# Tuning an antibody against a PemK/MazF family toxin

The target was a PemK/MazF family toxin from a type II toxin-antitoxin system of Brevundimonas. Its binding site comprised a largely hydrophobic helix face, the C-terminal tail beyond it, and a neighbouring loop.

Target sequence: MNRGDIITVAVSGDHGKPRPAVVVQADIVQTGTILVCLMTSDTEKTAPYRLLLQPTPSNGLRKPSLVQADKIYPIALARCGEVIGCLDQTERAMLDLHLLFVLGLGVE

Starting antibody Fv: VH: EVQLLESGGGLVQPGGSLRLSCAASGFTVGSYYMAWVRQAPGKGLEWVSLLYGRVNFTYYADSVKGRFTISRDNSKNTLFLQMNRLRVEDTAVYFCVRANRNELWLYDLWGRGTLVTVSS VL: DIQMTQSPSTLSASVGDRVTMTCRASQTVNKYLAWYQQKPGKAPKLLIYQASTLQSGIPSRFSGSGSGTEFTLTISSLQPDDVATYYCQQQYFPPTFGLGTKVEIK

All structures and outcomes here were computed predictions, not measurements. H: and L: mark the binder's heavy and light chains, each numbered sequentially; target residues have no prefix.

Initially, H:Y33, H:L50, H:F57, H:W105 and L:F93 surrounded L97 on the helix. H:Y52 and H:R54 hydrogen-bonded to the tail, while L:N30, L:Y32 and L:Y92 met the loop from T46 to P48.

## Trial 1: H:L50D/L:Y92F

With H:L50D/L:Y92F, predicted affinity stayed about where it was. In CDR-L3, phenylalanine preserved tyrosine's packing but lost its hydrogen bonds to T46 and A47, while the CDR-H2 aspartate gave up L97. New tail contacts elsewhere may have compensated. The starting design remained the incumbent.

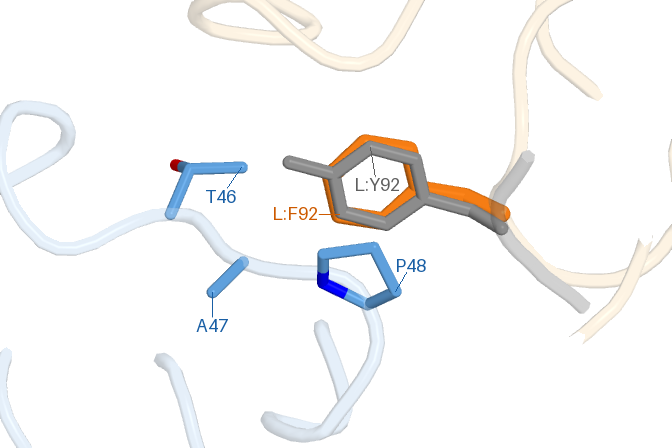
L:Y92F beside T46, A47 and P48, with the old side chain gray, the new one orange and target residues blue. Only one of the repeated predictions is pictured each time, with dashes for its possible hydrogen bonds; the text counts only contacts that most of the models share.

## Trial 2: L:Q27W/L:Y92V

The L:Q27W/L:Y92V variant was predicted to bind more strongly. In CDR-L1, glutamine had only grazed L52, whereas tryptophan lay against T43, L52 and P64. Valine still touched T46 and A47, without tyrosine's hydrogen bonds. The broad indole ring plausibly supplied the gain, though neither replacement was tested alone. Both were carried forward.

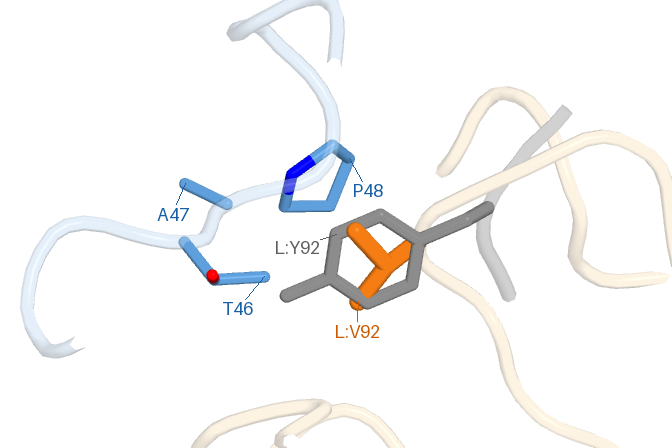
L:Y92V beside T46, A47 and P48.

## Trial 3: H:R54Y/L:Q91V/L:V92R

In the H:R54Y/L:Q91V/L:V92R variant, the binder's modelled hold was weaker. H:Y54 rested on L105 and G106, L:R92 hydrogen-bonded to T46 but left A47, and L:V91 stayed peripheral. Meanwhile H:Y52 and L:N30 lost hydrogen bonds to the target's backbone, perhaps outweighing the additions.

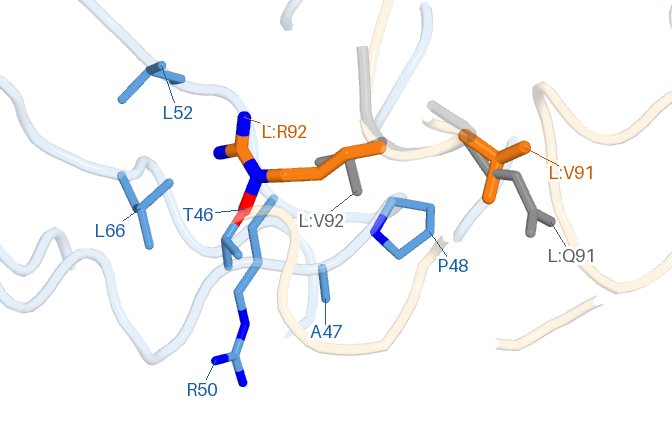
L:V92R/L:Q91V near T46, A47, P48 and L52.

## Trial 4: H:R54G/H:F57L/H:R101F

The predicted effect of H:R54G/H:F57L/H:R101F was to weaken binding. Glycine made a backbone hydrogen bond with G106, and H:F101 in CDR-H3 touched V107 as arginine had. H:L57 kept L97 but lost L100, suggesting that the larger ring had covered the helix better.

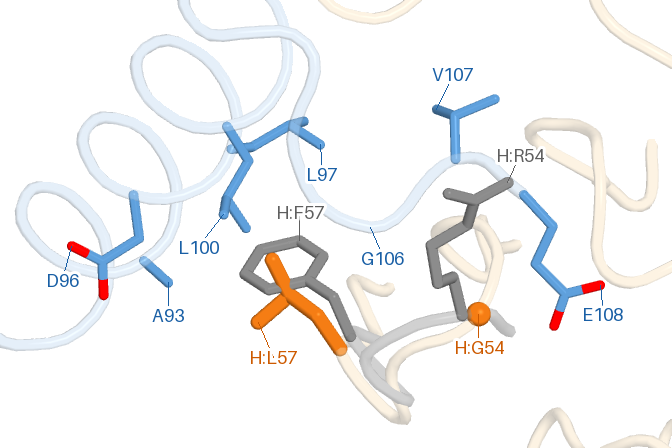
H:F57L/H:R54G near L97, L100 and G106.

## Trial 5: H:Y59L/H:L104H

H:Y59L/H:L104H was computed to be unfavorable. H:L59 retained M94 but no longer reached T90. In CDR-H3, histidine kept L97 and F101 and added P48, though its polar ring may have suited that oily patch less well than leucine.

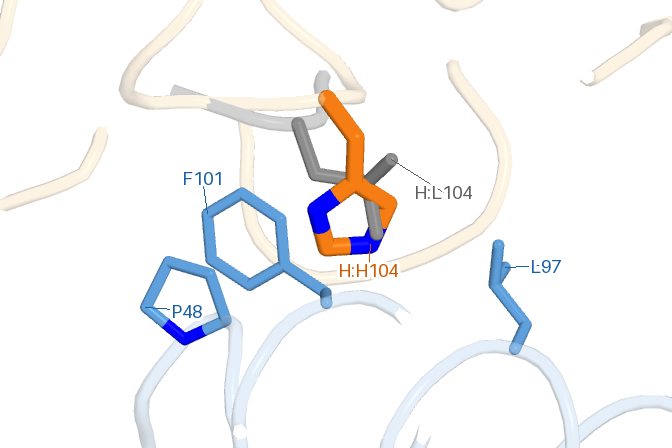
H:L104H among P48, L97 and F101.

## Trial 6: H:R54D/H:F57S/L:Y32D

The H:R54D/H:F57S/L:Y32D variant lost much of its predicted affinity. The replacements removed rings that had covered L97 and L100 on the helix and A47 and P48 on the loop. Lost hydrophobic packing was a plausible cause, but the variant could not be placed reliably, so its contacts were unknown.

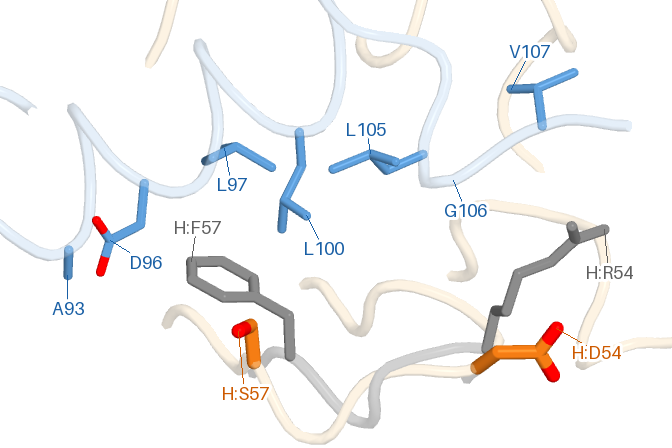
H:F57S/H:R54D near L97, L100 and G106, with the variant laid onto the earlier design's pose.

## Trial 7: L:W27Q/L:Y32Q/L:F93S

With L:W27Q/L:Y32Q/L:F93S, predicted affinity fell sharply. L:Q27 traded packing on T43, L52 and P64 for a hydrogen bond to Q54, L:Q32 only brushed the loop, and L:S93 let go of L52. The polar side chains apparently could not make up for the missing aromatic surface.

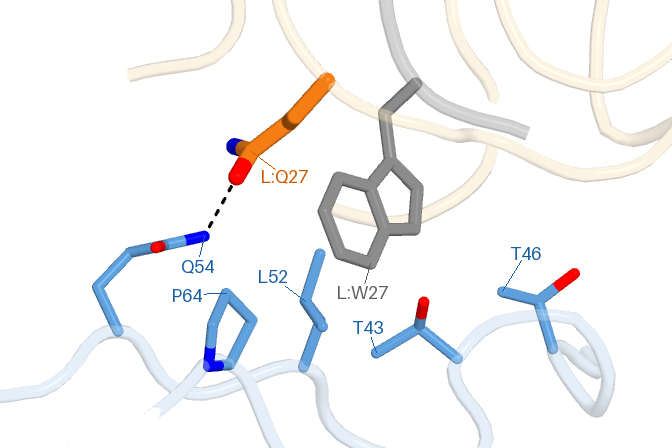
L:W27Q near T43, L52, Q54 and P64.

## Trial 8: H:L104R/H:W105F/L:V92L

The H:L104R/H:W105F/L:V92L variant was expected to bind less strongly. Arginine added hydrogen bonds to the backbones of P48 and L97, and L:L92 reached P48, but H:F105 nearly lost tryptophan's contact with L97. That loss, or burying a charge beside hydrophobic residues, may have been the cost.

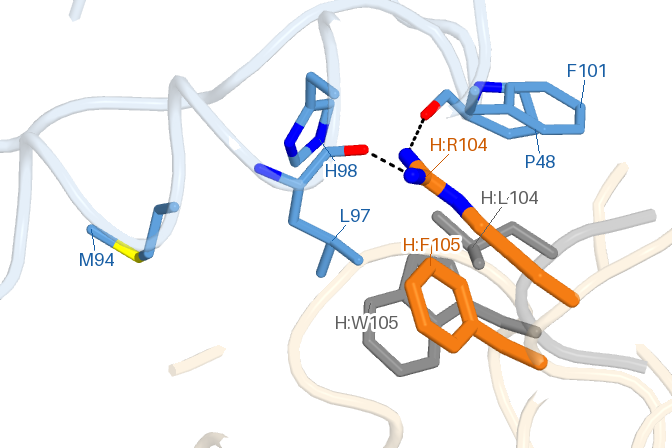
H:L104R/H:W105F near P48, L97, H98 and F101.

## Trial 9: H:G30S/H:Y52L/L:N30S

In the H:G30S/H:Y52L/L:N30S variant, the modelled hold was far stronger. Where glycine had made no lasting contact, H:S30 in CDR-H1 engaged E108 through packing and hydrogen bonds. H:L52 gave up tyrosine's hydrogen bonds to the tail but reached L97 and L100, while neighbouring H:G53 bonded to the backbone of G106. L:S30 lost the hydrogen bond to T46.

Better helix packing and a newly anchored tail probably contributed, although no replacement was isolated. This variant became the incumbent.

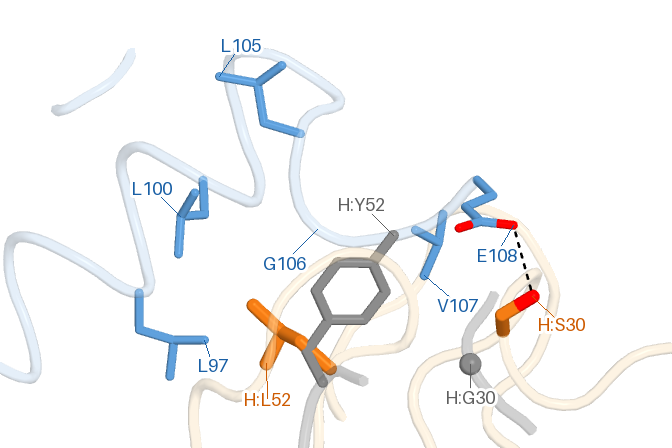
H:Y52L/H:G30S near L97, L100, G106 and E108.

## Trial 10: H:Y32F/H:G53P

H:Y32F/H:G53P was predicted to weaken binding greatly. Proline, which has no backbone NH and restricts loop shape, touched G106 without glycine's hydrogen bond, and H:S30 lost E108. H:Y32 had scarcely met the target, so the disturbed tail bonds seemed the likelier cause, despite a new salt bridge from H:R54 to E108.

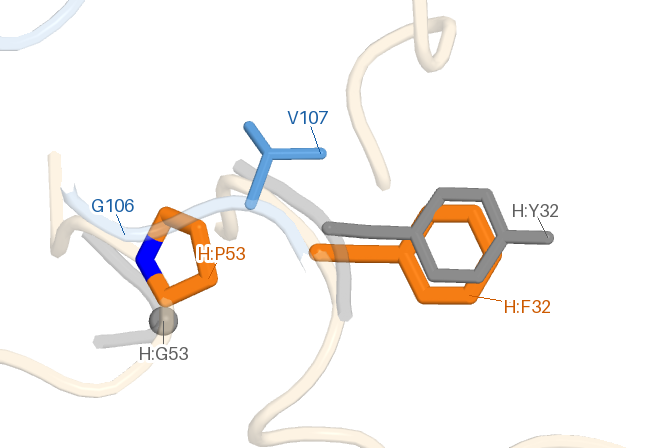
H:G53P/H:Y32F beside G106 and V107.

## Trial 11: H:L50F/H:F57Y

H:L50F/H:F57Y was computed to be strongly unfavorable. H:F50 still met L97, but H:Y57 exchanged A93, L97 and L100 for D96, and H:L104 also lost L97. The added hydroxyl, the bulkier H:F50, or both may have disrupted the hydrophobic cluster.

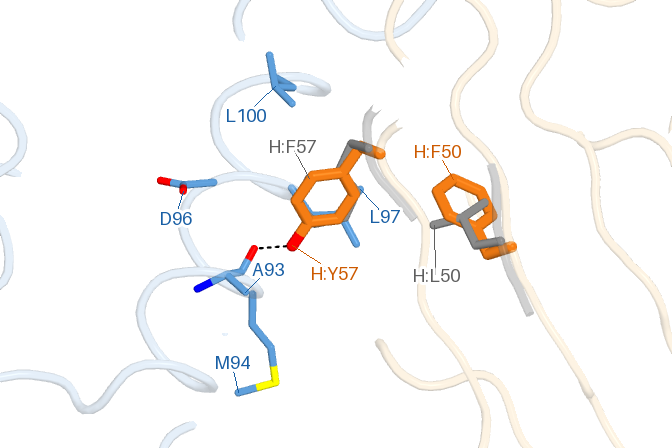
H:F57Y/H:L50F near A93, D96, L97 and L100.

## Trial 12: L:W27Q/L:Y32W

The L:W27Q/L:Y32W variant roughly kept its predicted affinity. Glutamine surrendered the packing around L52, while L:W32 retained A47 and P48, added Y49 and hydrogen-bonded to the backbone of T46. Gain and loss may have cancelled, and the incumbent stayed.

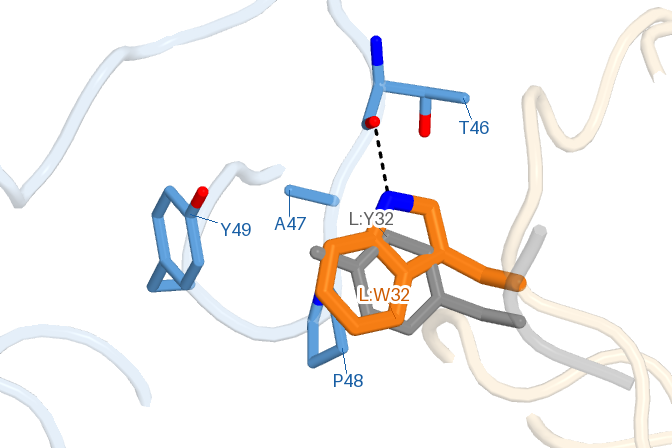
L:Y32W beside T46, A47, P48 and Y49.

## Trial 13: H:F57D/L:Y32F

With H:F57D/L:Y32F, predicted affinity fell. L:F32 covered A47 and P48 just as tyrosine had, but H:D57 left A93 and L97 and only skimmed L100. A short, charged side chain facing the hydrophobic helix seemed the likelier liability.

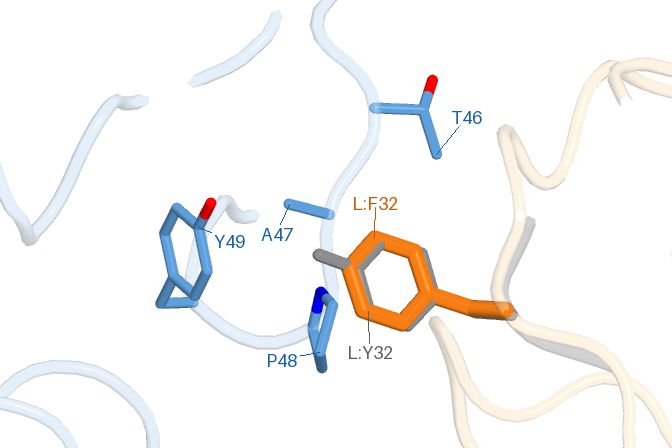
L:Y32F beside A47 and P48.

## Trial 14: H:Y32R/H:G53D/L:Y32M

The H:Y32R/H:G53D/L:Y32M variant was predicted to bind less strongly. H:D53 preserved the backbone bond to G106 but put negative charge near E108, possibly repelling it. L:M32 met T46 and P48 instead of A47 and P48, and H:R32 remained marginal.

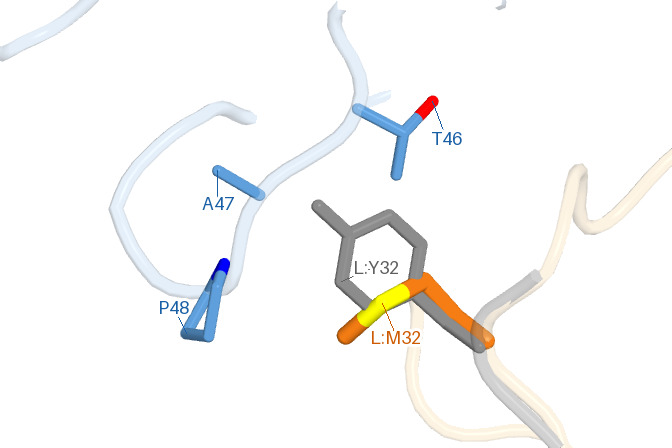
L:Y32M beside T46, A47 and P48, with the old binder laid onto the new pose.

## Trial 15: H:G53R/H:N102D

In the H:G53R/H:N102D variant, the modelled hold was far weaker. Arginine kept the G106 bond and reached V107 and E108, but H:S30 lost its backbone bond and packing with E108. H:D102, like asparagine, hardly met F101. These contacts did not fully explain so large a drop.

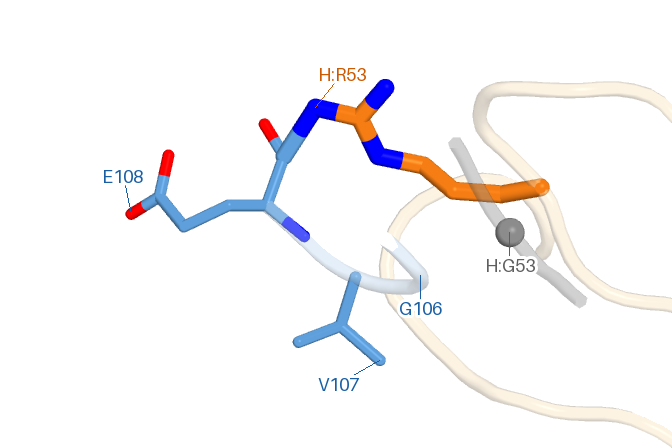
H:G53R beside G106, V107 and E108.

## Trial 16: H:L52G/H:G53A

The predicted effect of H:L52G/H:G53A was to weaken binding severely. Alanine kept the G106 bond and touched V107, but H:G52 lost leucine's contacts with L97, L100 and G106. Removing that bridge between helix and tail probably mattered most.

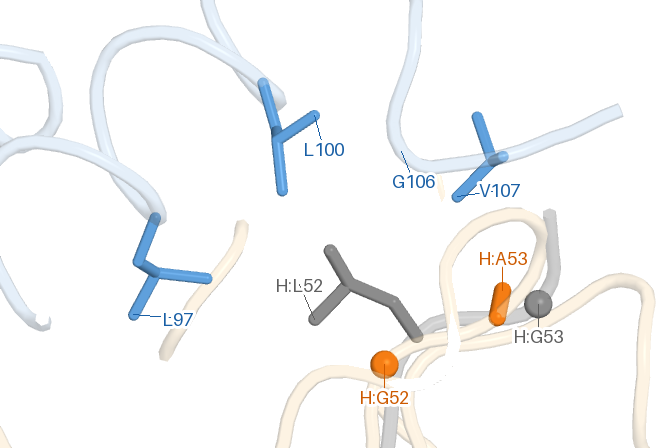
H:G53A/H:L52G near L97, L100, G106 and V107.

## Trial 17: H:S30Y/H:Y32F/L:Y32R

H:S30Y/H:Y32F/L:Y32R was computed to be highly unfavorable. H:Y30 kept the backbone bond to E108 but lost serine's additional hydrogen bond, and H:F32 stayed peripheral. L:R32 left A47, while L:V92 and L:F93 shed loop contacts. Either the tail or the loop losses could have contributed.

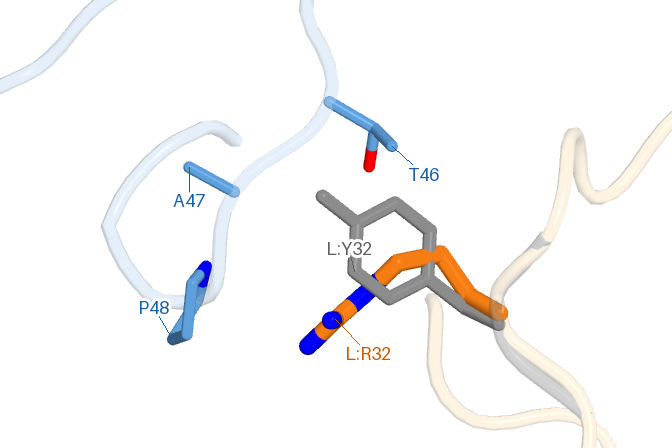
L:Y32R beside T46, A47 and P48, with the old binder laid onto the new pose.

## Trial 18: H:L52I/H:G53A/H:V55D

The H:L52I/H:G53A/H:V55D variant lost predicted affinity. Isoleucine touched G106 but missed L97 and L100, perhaps because it branches closer to the backbone than leucine. H:A53 and H:R54 lost their backbone bonds to G106, and H:D55 remained at the fringe.

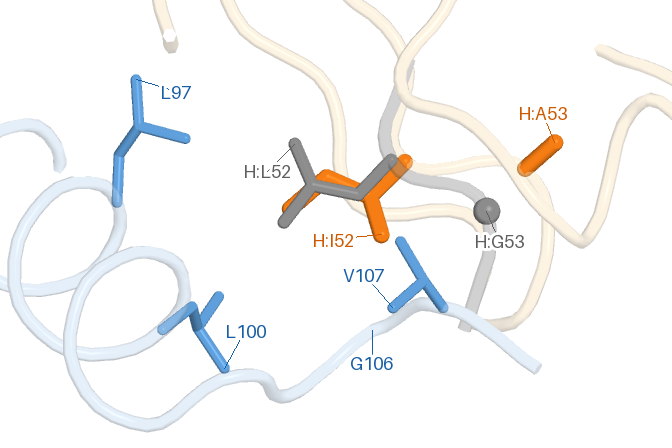
H:L52I/H:G53A near L97, L100, G106 and V107.

## The resulting design

The best design came from trial 9 and carried H:G30S/H:Y52L/L:Q27W/L:N30S/L:Y92V. It was predicted to bind far better than the start, with a confidently modelled interface.

Final sequence: VH: EVQLLESGGGLVQPGGSLRLSCAASGFTVSSYYMAWVRQAPGKGLEWVSLLLGRVNFTYYADSVKGRFTISRDNSKNTLFLQMNRLRVEDTAVYFCVRANRNELWLYDLWGRGTLVTVSS VL: DIQMTQSPSTLSASVGDRVTMTCRASWTVSKYLAWYQQKPGKAPKLLIYQASTLQSGIPSRFSGSGSGTEFTLTISSLQPDDVATYYCQQQVFPPTFGLGTKVEIK

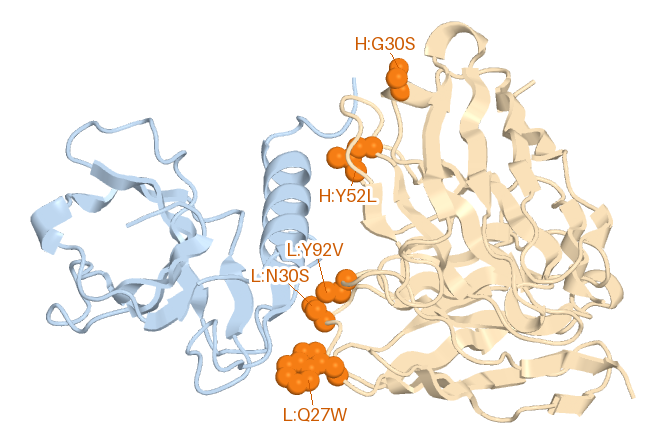
The whole final complex, with the target pale blue, the binder pale orange and side chains that differ from the start as orange spheres.

## What this target wants

Because replacements came in groups, these preferences were inferred. On the helix, the predictions favored hydrophobic cover for L97, L100 and F101, supplied by H:L50, H:L52, H:F57, H:L104 and H:W105. Shape seemed to matter too: every variant replacing H:L52 or H:F57 fared worse, even with similar side chains.

Along the tail, they favored a small hydrogen-bonding residue, H:S30, beside E108, and glycine at H:53 for backbone pairing with G106. On the light chain, they favored aromatic surface: L:W27 against T43, L52 and P64, L:F93 beside L52, and a ring at L:32 over A47 and P48. Compact valine sufficed at L:92.

The predictions argued against shrinking H:L52, putting polar groups at H:57 or H:104, adding a side chain at H:53, and stripping the light chain's rings together. New hydrogen bonds did not reliably repay lost hydrophobic packing.